# Designing a minibinder against small ribosomal subunit protein bS18

The target is small ribosomal subunit protein bS18.

Target sequence: MPKPRGNFRGKKRKKKKKSRFHEQAKCRFCREKIAEVDYKDVPGLTKMTTQQGKMFSRKRSGNCARHQRSSKRAIKRARFLALMPYVG

Starting binder sequence: MFWRRFKRRVRRVLNELGEYDLRNRVLNYIDDMERKGELGMKALKRVLKMAEEHLSDGKFDYFMDELFALAHEYRRENGLPQ

Predicted structure:
């Protein structure tokens, strides 16, 4: 007798459909159809970080979940590179 | 000095993460750039892009945390500002 396989089917009901639509409408990157946040865009990254380089919360940044993760990755890359201007 | 340490840290971290194909591609790229005399900031940027494109979020966070540690160790050992 097979067990219920709801988890494997990936059909967890979520009450987030309306929230996700609202997120994407607020997210500048979604509106501009940008797939990945560019780590070289220093002005754009600066708008989403404190003076210490910490990323704003999603509420403050307005980013959807996807672009918040992309921004976080971009910021980490940019911060590491700033520590290594002596490479070459 | 830096690139030997960087290669060693990258090898160790990607082994720990089970990312053997990415490990080989990154190390081969670094070796190729070394043979061409093109190691530098551009090569470093390329390595980070390869990692960002291929690692899951959690693995990428771990990878970058290890690179931050290396950067701070290197700067301390060379009398550079933290």
């Amino acid at each position: 007798m097979p067990k219920p396989r709801g988890n494997f089917r990936g059909k967890k009901r979520k009450k987030k459909k309306k929230s996700r639509f609202h997120e994407q409408a607020k997210c500048r990157f979604c509106r501009e159809k940008i797939a990945e946040v560019d780590y070289k865009d220093v002005p754009g990254l600066t708008k989403m970080t404190t003076q210490q380089g910490k990323m704003f919360s999603r509420k403050r940044s307005g980013n959807c979940a996807r672009h918040q993760r992309s921004s976080k990755r971009a910021i980490k890359r940019a911060r590491f590179l700033a520590l290594m201007p002596y490479v070459g | 000095m830096f690139w030997r340490r960087f290669k060693r840290r990258v090898r160790r971290v990607l082994n720990e993460l089970g990312e053997y194909d990415l490990r080989n591609r990154v190390l081969n790229y670094i070796d190729d750039m070394e043979r061409k005399g093109e190691l530098g900031m551009k090569a470093l940027k390329r390595v980070l892009k390869m990692a960002e494109e291929h690692l899951s979020d959690g693995k990428f966070d771990y990878f970058m945390d290890e690179l931050f540690a290396l950067a701070h160790e290197y700067r301390r050992e060379n009398g550079l500002p933290q």

Every structure described here, and every gain, loss or lack of change in binding, is a computational estimate rather than a measurement.

## The binder's first helix and the target's helical face

Trial 1 changes binder phenylalanine 2 to isoleucine and phenylalanine 63 to leucine. With this pair, predicted binding weakens relative to the reference, meaning the best design so far, here the starting sequence. Phe2 lies against target Met84 and Val87, while Phe63 has no lasting contact with the target. The variant cannot be placed reliably, so its contacts are unknown, and neither substitution can be blamed alone. Both are dropped.

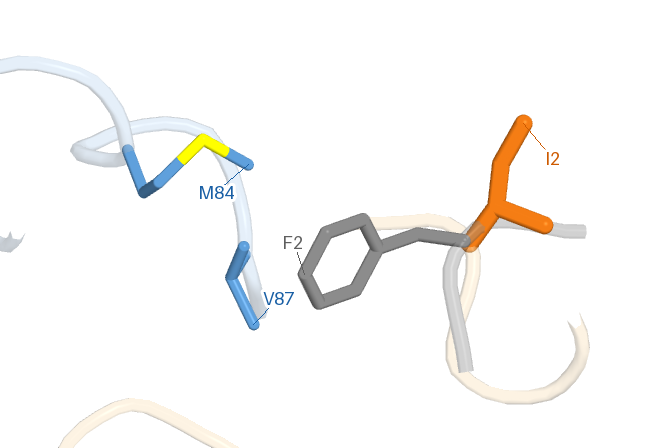
Phenylalanine 2 to isoleucine near target Met84 and Val87, with the variant overlaid on the earlier pose (old side chain gray, new one orange, target residues blue). Here and below, any dashes link polar atoms that lie close in one sampled model; the discussion ignores those that don't recur across predictions.

Trial 2 changes lysine 45 to glutamine and phenylalanine 68 to isoleucine. Carrying both, the binder is predicted to bind better than the reference. Gln45 touches target Leu81, as the lysine did. Ile68 keeps the phenylalanine's contacts with target Arg79 and Phe80 but trades Leu83 for Lys76. Elsewhere, binder Phe6 now reaches target Phe80, and binder Met41 reaches target Leu81. Removing a positive charge may suit this basic target, and a smaller side chain at 68 may let the helices settle together, but the trial cannot separate these effects. This variant becomes the reference.

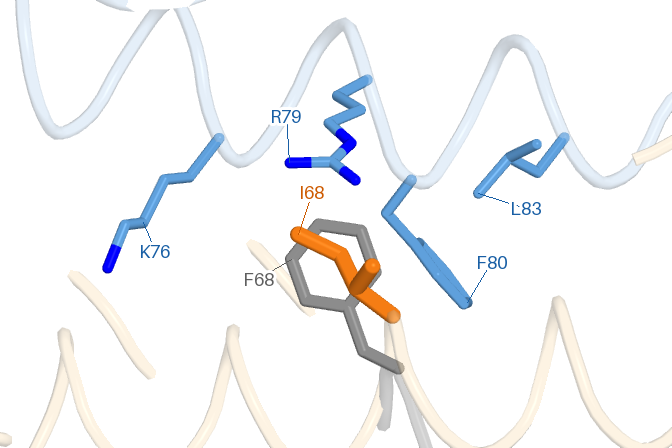
Phenylalanine 68 to isoleucine, with target Lys76, Arg79, Phe80 and Leu83.

Trial 3 changes methionine 64 to asparagine. According to the prediction, this variant binds far worse than the reference. Met64 rests against target Lys76, Arg77 and Phe80. Lysine and arginine are charged only at their tips, so their carbon stems can join an aromatic ring in forming a greasy surface. Asparagine is probably too short and polar to cover it. No dependable binding arrangement emerges, and methionine stays.

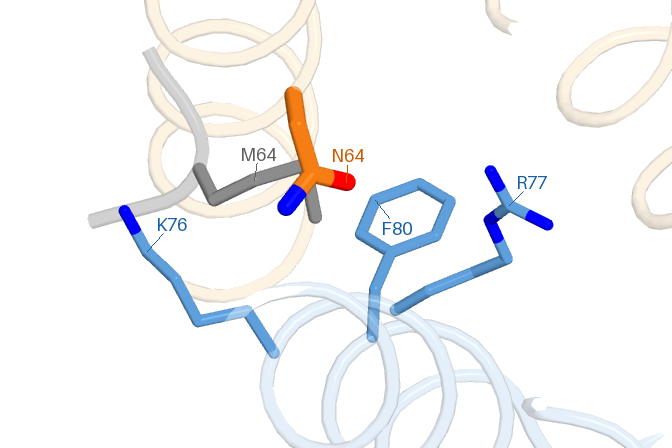
Methionine 64 to asparagine, with target Lys76, Arg77 and Phe80.

Trial 4 assesses methionine 64 to aspartate; the binder is computed to underperform the reference by a wide margin. A negative charge might seem a good partner for target Lys76 and Arg77, yet the model again cannot position the binder with confidence. Aspartate is costly to strip of water and offers little to target Phe80. Together, the two replacements suggest that this position needs nonpolar reach more than a complementary charge. Met64 is retained.

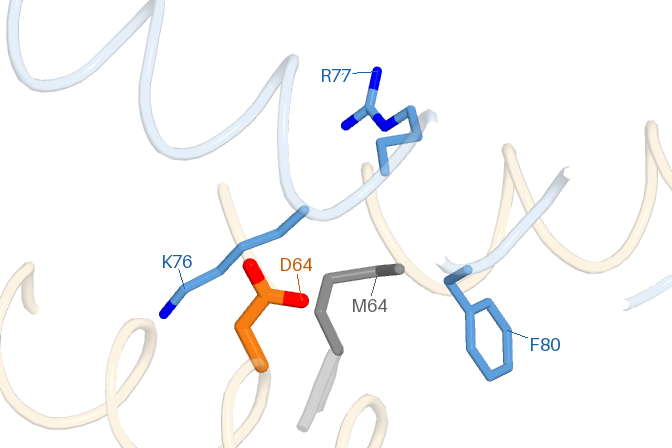
Methionine 64 to aspartate, with target Lys76, Arg77 and Phe80.

## The end of the target helix and the loop beyond

Trial 5 changes tryptophan 3 to leucine. The variant is expected to bind about as well as the reference. Trp3 has no stable target contact in the reference, whereas Leu3 touches target Val87. Binder Phe2 and Tyr74 also pick up target Pro85, but binder Leu44 loses target Phe80. Gains along the loop may simply offset the loss on the helix, and the substitution is not carried forward.

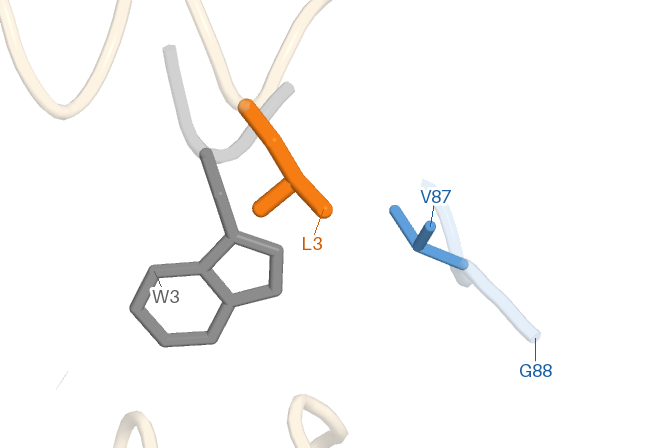
Tryptophan 3 to leucine, with target Val87 and Gly88.

Trial 6 changes arginine 75 to glutamate. With this substitution, modelled binding weakens. Arg75 lies along target Leu83 and forms a hydrogen bond to its backbone. Glu75 only grazes that leucine, and binder Met64 loses touch with target Arg77. Backbone carbonyls at the end of a helix often lack partners; arginine can donate a hydrogen bond to them, while glutamate cannot. That local fit seems to matter more than the target's overall positive charge, and Arg75 stays.

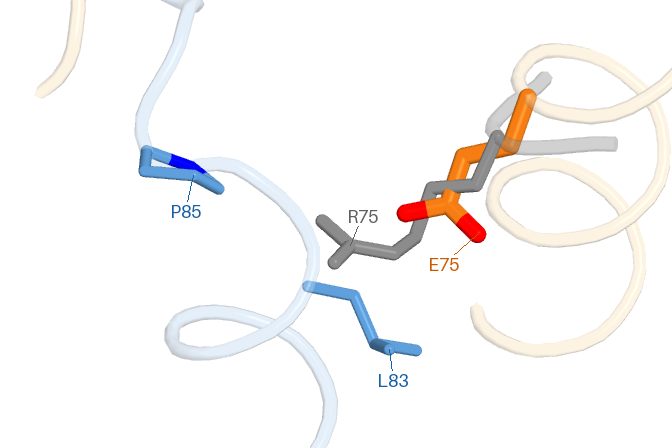
Arginine 75 to glutamate, with target Leu83 and Pro85.

Trial 7 changes phenylalanine 2 to tryptophan. Carrying the larger ring, the binder is predicted to bind like the reference. Trp2 preserves the contacts with target Met84 and Val87 and extends to Phe80, while binder Met41 parts from target Leu81. The position evidently has room for more bulk but draws no net benefit from it. The reference is unchanged.

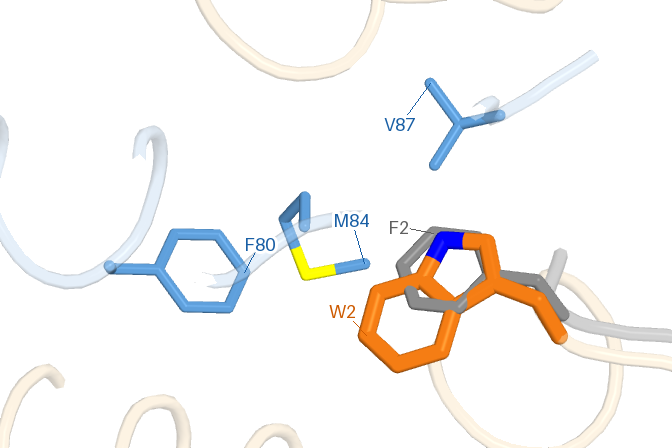
Phenylalanine 2 to tryptophan, with target Phe80, Met84 and Val87.

## Around target Phe80 and Leu83

Trial 8 changes leucine 39 to tyrosine and leucine 67 to phenylalanine. According to the prediction, the variant binds much worse than the reference. Leu39 sits in a binder loop without a consistent target contact, while Leu67, in the fourth helix, presses on target Phe80. A rigid ring at 67 could crowd that residue, or the tyrosine could disturb the loop. With no trustworthy model of the complex, the cause remains open. Neither substitution is kept.

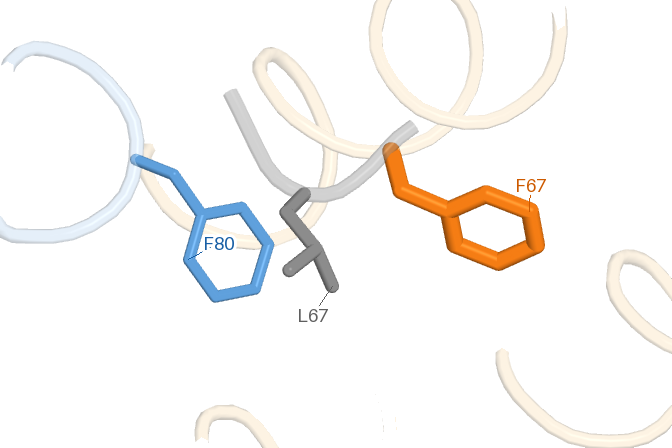
Leucine 67 to phenylalanine, with target Phe80.

Trial 9 assesses phenylalanine 6 to aspartate together with glutamine 82 to arginine; the binder's computed performance falls far below the reference. Phe6 reaches from the first helix to target Phe80, whereas Gln82, at the binder's tail end, merely brushes target Leu83. The variant's placement is too uncertain to yield contacts. Putting a charge where two aromatic rings met is the more plausible cause, though an extra arginine could also be repelled by the basic target. Both are discarded.

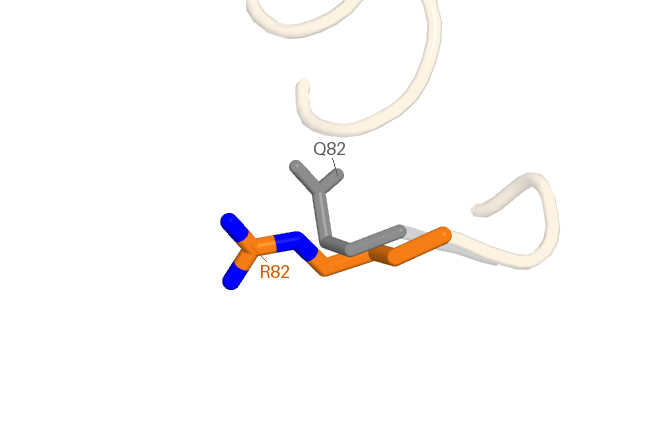
Glutamine 82 to arginine, with the variant overlaid on the earlier pose and no target residue near enough to draw.

Trial 10 changes arginine 75 to valine. The variant is expected to bind far less avidly than the reference, and it finds no convincing position on the target. Like glutamate, valine cannot replace the arginine's hydrogen bond to the backbone of target Leu83. It is also shorter and branches next to the backbone, a shape that helices tend to disfavor, which may explain why it fares worse still. Arg75 remains.

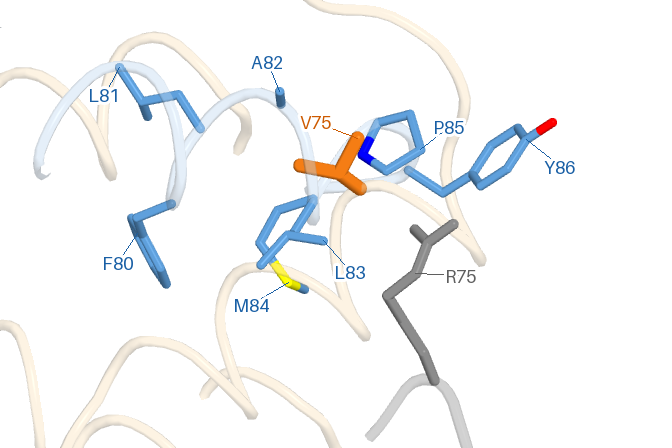
Arginine 75 to valine, with the variant overlaid on the earlier pose beside target residues Phe80 through Tyr86.

Trial 11 changes alanine 71 to leucine. With leucine here, predicted binding weakens. Both side chains touch target Phe80, Leu83 and Met84, so the added carbons find no new partner. Meanwhile, binder Met41 loses target Leu81, and binder Leu48 and Met64 lose target Arg77. This pattern suggests that alanine already fills the available space and leucine wedges the surfaces apart. Ala71 is kept.

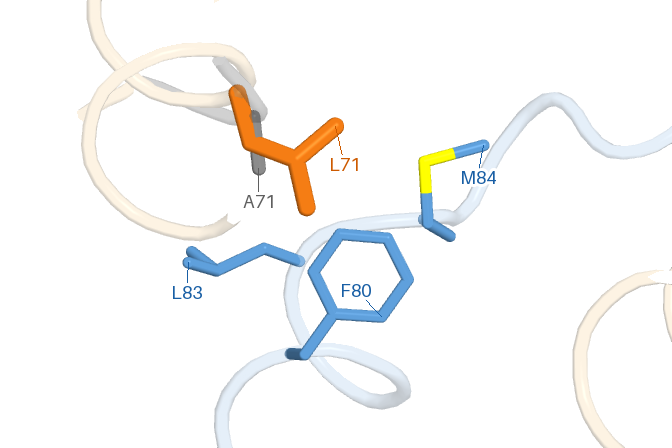
Alanine 71 to leucine, with target Phe80, Leu83 and Met84.

## The binder helices surrounding target Arg79 to Val87

Trial 12 changes phenylalanine 2 to isoleucine, this time alone. Carrying it, the binder is predicted to bind better than the reference. Ile2 holds on to target Met84 but gives up Val87, and farther away binder Asp61 gains contact with target Lys72. The local contacts do not explain the improvement, although a small shift of the whole binder might. The result casts suspicion on phenylalanine 63 to leucine in trial 1, without proving the case, because binder positions 45 and 68 have since changed. Ile2 joins the reference.

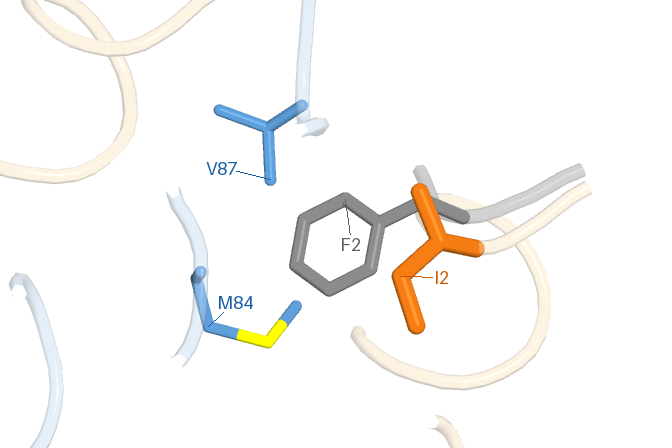
Phenylalanine 2 to isoleucine, with target Met84 and Val87.

Trial 13 changes isoleucine 68 to tyrosine and alanine 71 to phenylalanine. According to the prediction, this variant binds far worse than the reference. Beforehand, Ile68 meets target Arg79 and Phe80, and Ala71 nestles against target Phe80, Leu83 and Met84; afterward, no reliable complex is obtained. Two large rings about a helical turn apart probably overfill this region. That agrees with the leucine result at 71, but the tyrosine's share is unknown. Both substitutions are dropped.

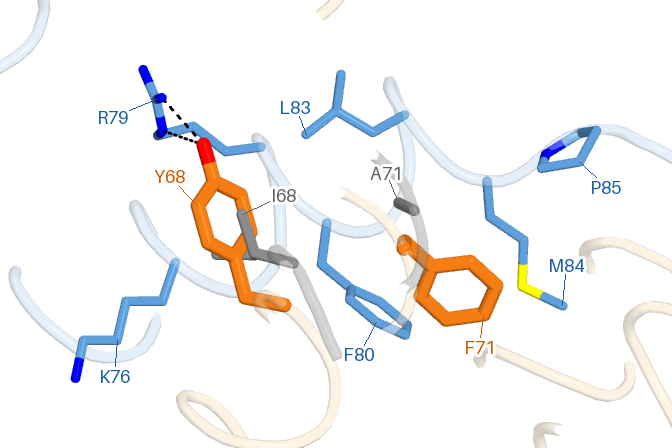
Isoleucine 68 to tyrosine and alanine 71 to phenylalanine, with target Lys76, Arg79, Phe80, Leu83, Met84 and Pro85.

Trial 14 assesses tyrosine 74 to isoleucine; the binder is computed to outperform the reference. Tyr74, in the fourth helix, has no persistent target contact, whereas Ile74 fits against target Met84 and Pro85. Binder Phe6 and Leu44 also close in on target Met84, and binder Glu52 comes to rest against target Arg77. A compact aliphatic side chain apparently matches the nonpolar start of the target loop better than a long ring with a polar tip. This variant becomes the reference.

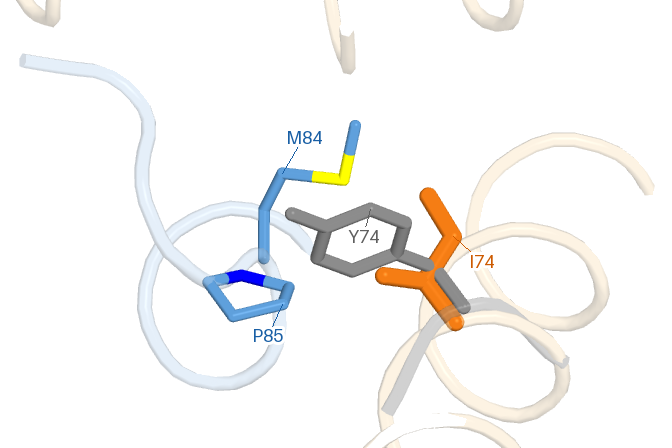
Tyrosine 74 to isoleucine, with target Met84 and Pro85.

Trial 15 changes methionine 41 to isoleucine. The variant is expected to bind about as well as the reference. Met41, in the third helix, leans on target Val87, while Ile41 makes only glancing contact with target Leu81, Val87 and Gly88. Binder Glu52 also loses its packing against target Arg77. These losses have no clear predicted cost, suggesting some tolerance for different nonpolar shapes at 41. Methionine stays.

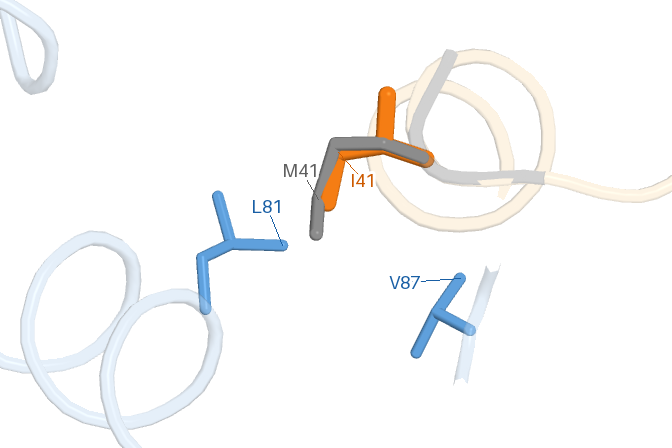
Methionine 41 to isoleucine, with target Leu81 and Val87.

Trial 16 changes histidine 72 to asparagine. With this substitution, modelled binding weakens sharply. His72 forms a hydrogen bond with target Arg79 and sits against target Leu83. Asn72 lacks that bond and scarcely reaches the leucine. In addition, binder Phe6 loses target Met84, and binder Ile74 and Arg75 lose target Pro85. Asparagine can form hydrogen bonds too, but it probably lacks the reach and ring surface to do both of histidine's jobs. His72 is retained.

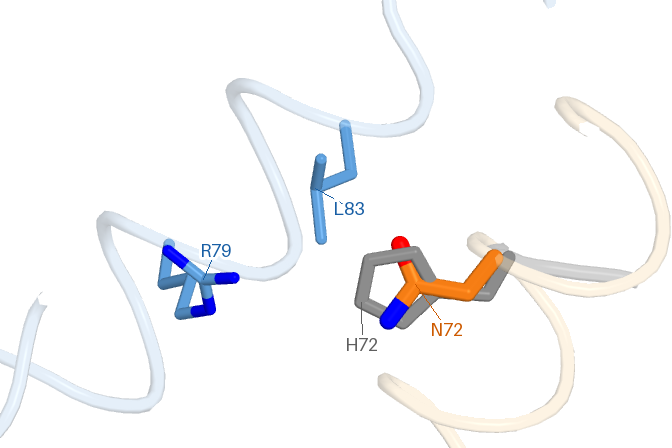
Histidine 72 to asparagine, with target Arg79 and Leu83.

## The whole interface

The best design overall comes from trial 14 and carries phenylalanine 2 to isoleucine, lysine 45 to glutamine, phenylalanine 68 to isoleucine and tyrosine 74 to isoleucine. It is predicted to bind far better than the starting design, and its interface is modelled with confidence.

Final binder sequence: MIWRRFKRRVRRVLNELGEYDLRNRVLNYIDDMERKGELGMKALQRVLKMAEEHLSDGKFDYFMDELIALAHEIRRENGLPQ

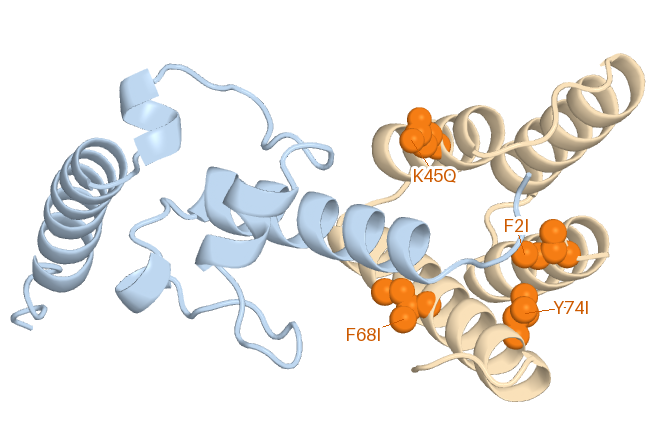
The whole final complex, with the target pale blue, the binder pale orange and the side chains that differ from the start as orange spheres.

The predictions favor a closely fitted nonpolar surface around target Phe80, supplied by binder Phe6, Leu44, Leu48, Met64, Leu67, Ile68 and Ala71. Among the side chains tried, position 64 does best with a long hydrophobic one and position 71 with a small one. Ile68 and Gln45 are supported only as a pair. Along the target loop, isoleucine is favored over the original aromatic rings at binder positions 2 and 74. In the final model, Ile74 covers target Met84 and Pro85, while Ile2 touches target Pro85 and Tyr86, so its exact partners vary between models.

Near the end of the target helix, the predictions favor side chains that both pack and form hydrogen bonds: binder His72 bonding to target Arg79, and binder Arg75 to the backbone of target Leu83. Binder Glu52, Asp57, Asp61 and Asp65 form salt bridges across target Arg69, Lys72, Arg73, Lys76 and Arg77, although no trial tests them directly. The substitutions to avoid are those that put a short polar or acidic side chain at binder position 64, add bulk at 71, or sacrifice the hydrogen bonds at 72 and 75.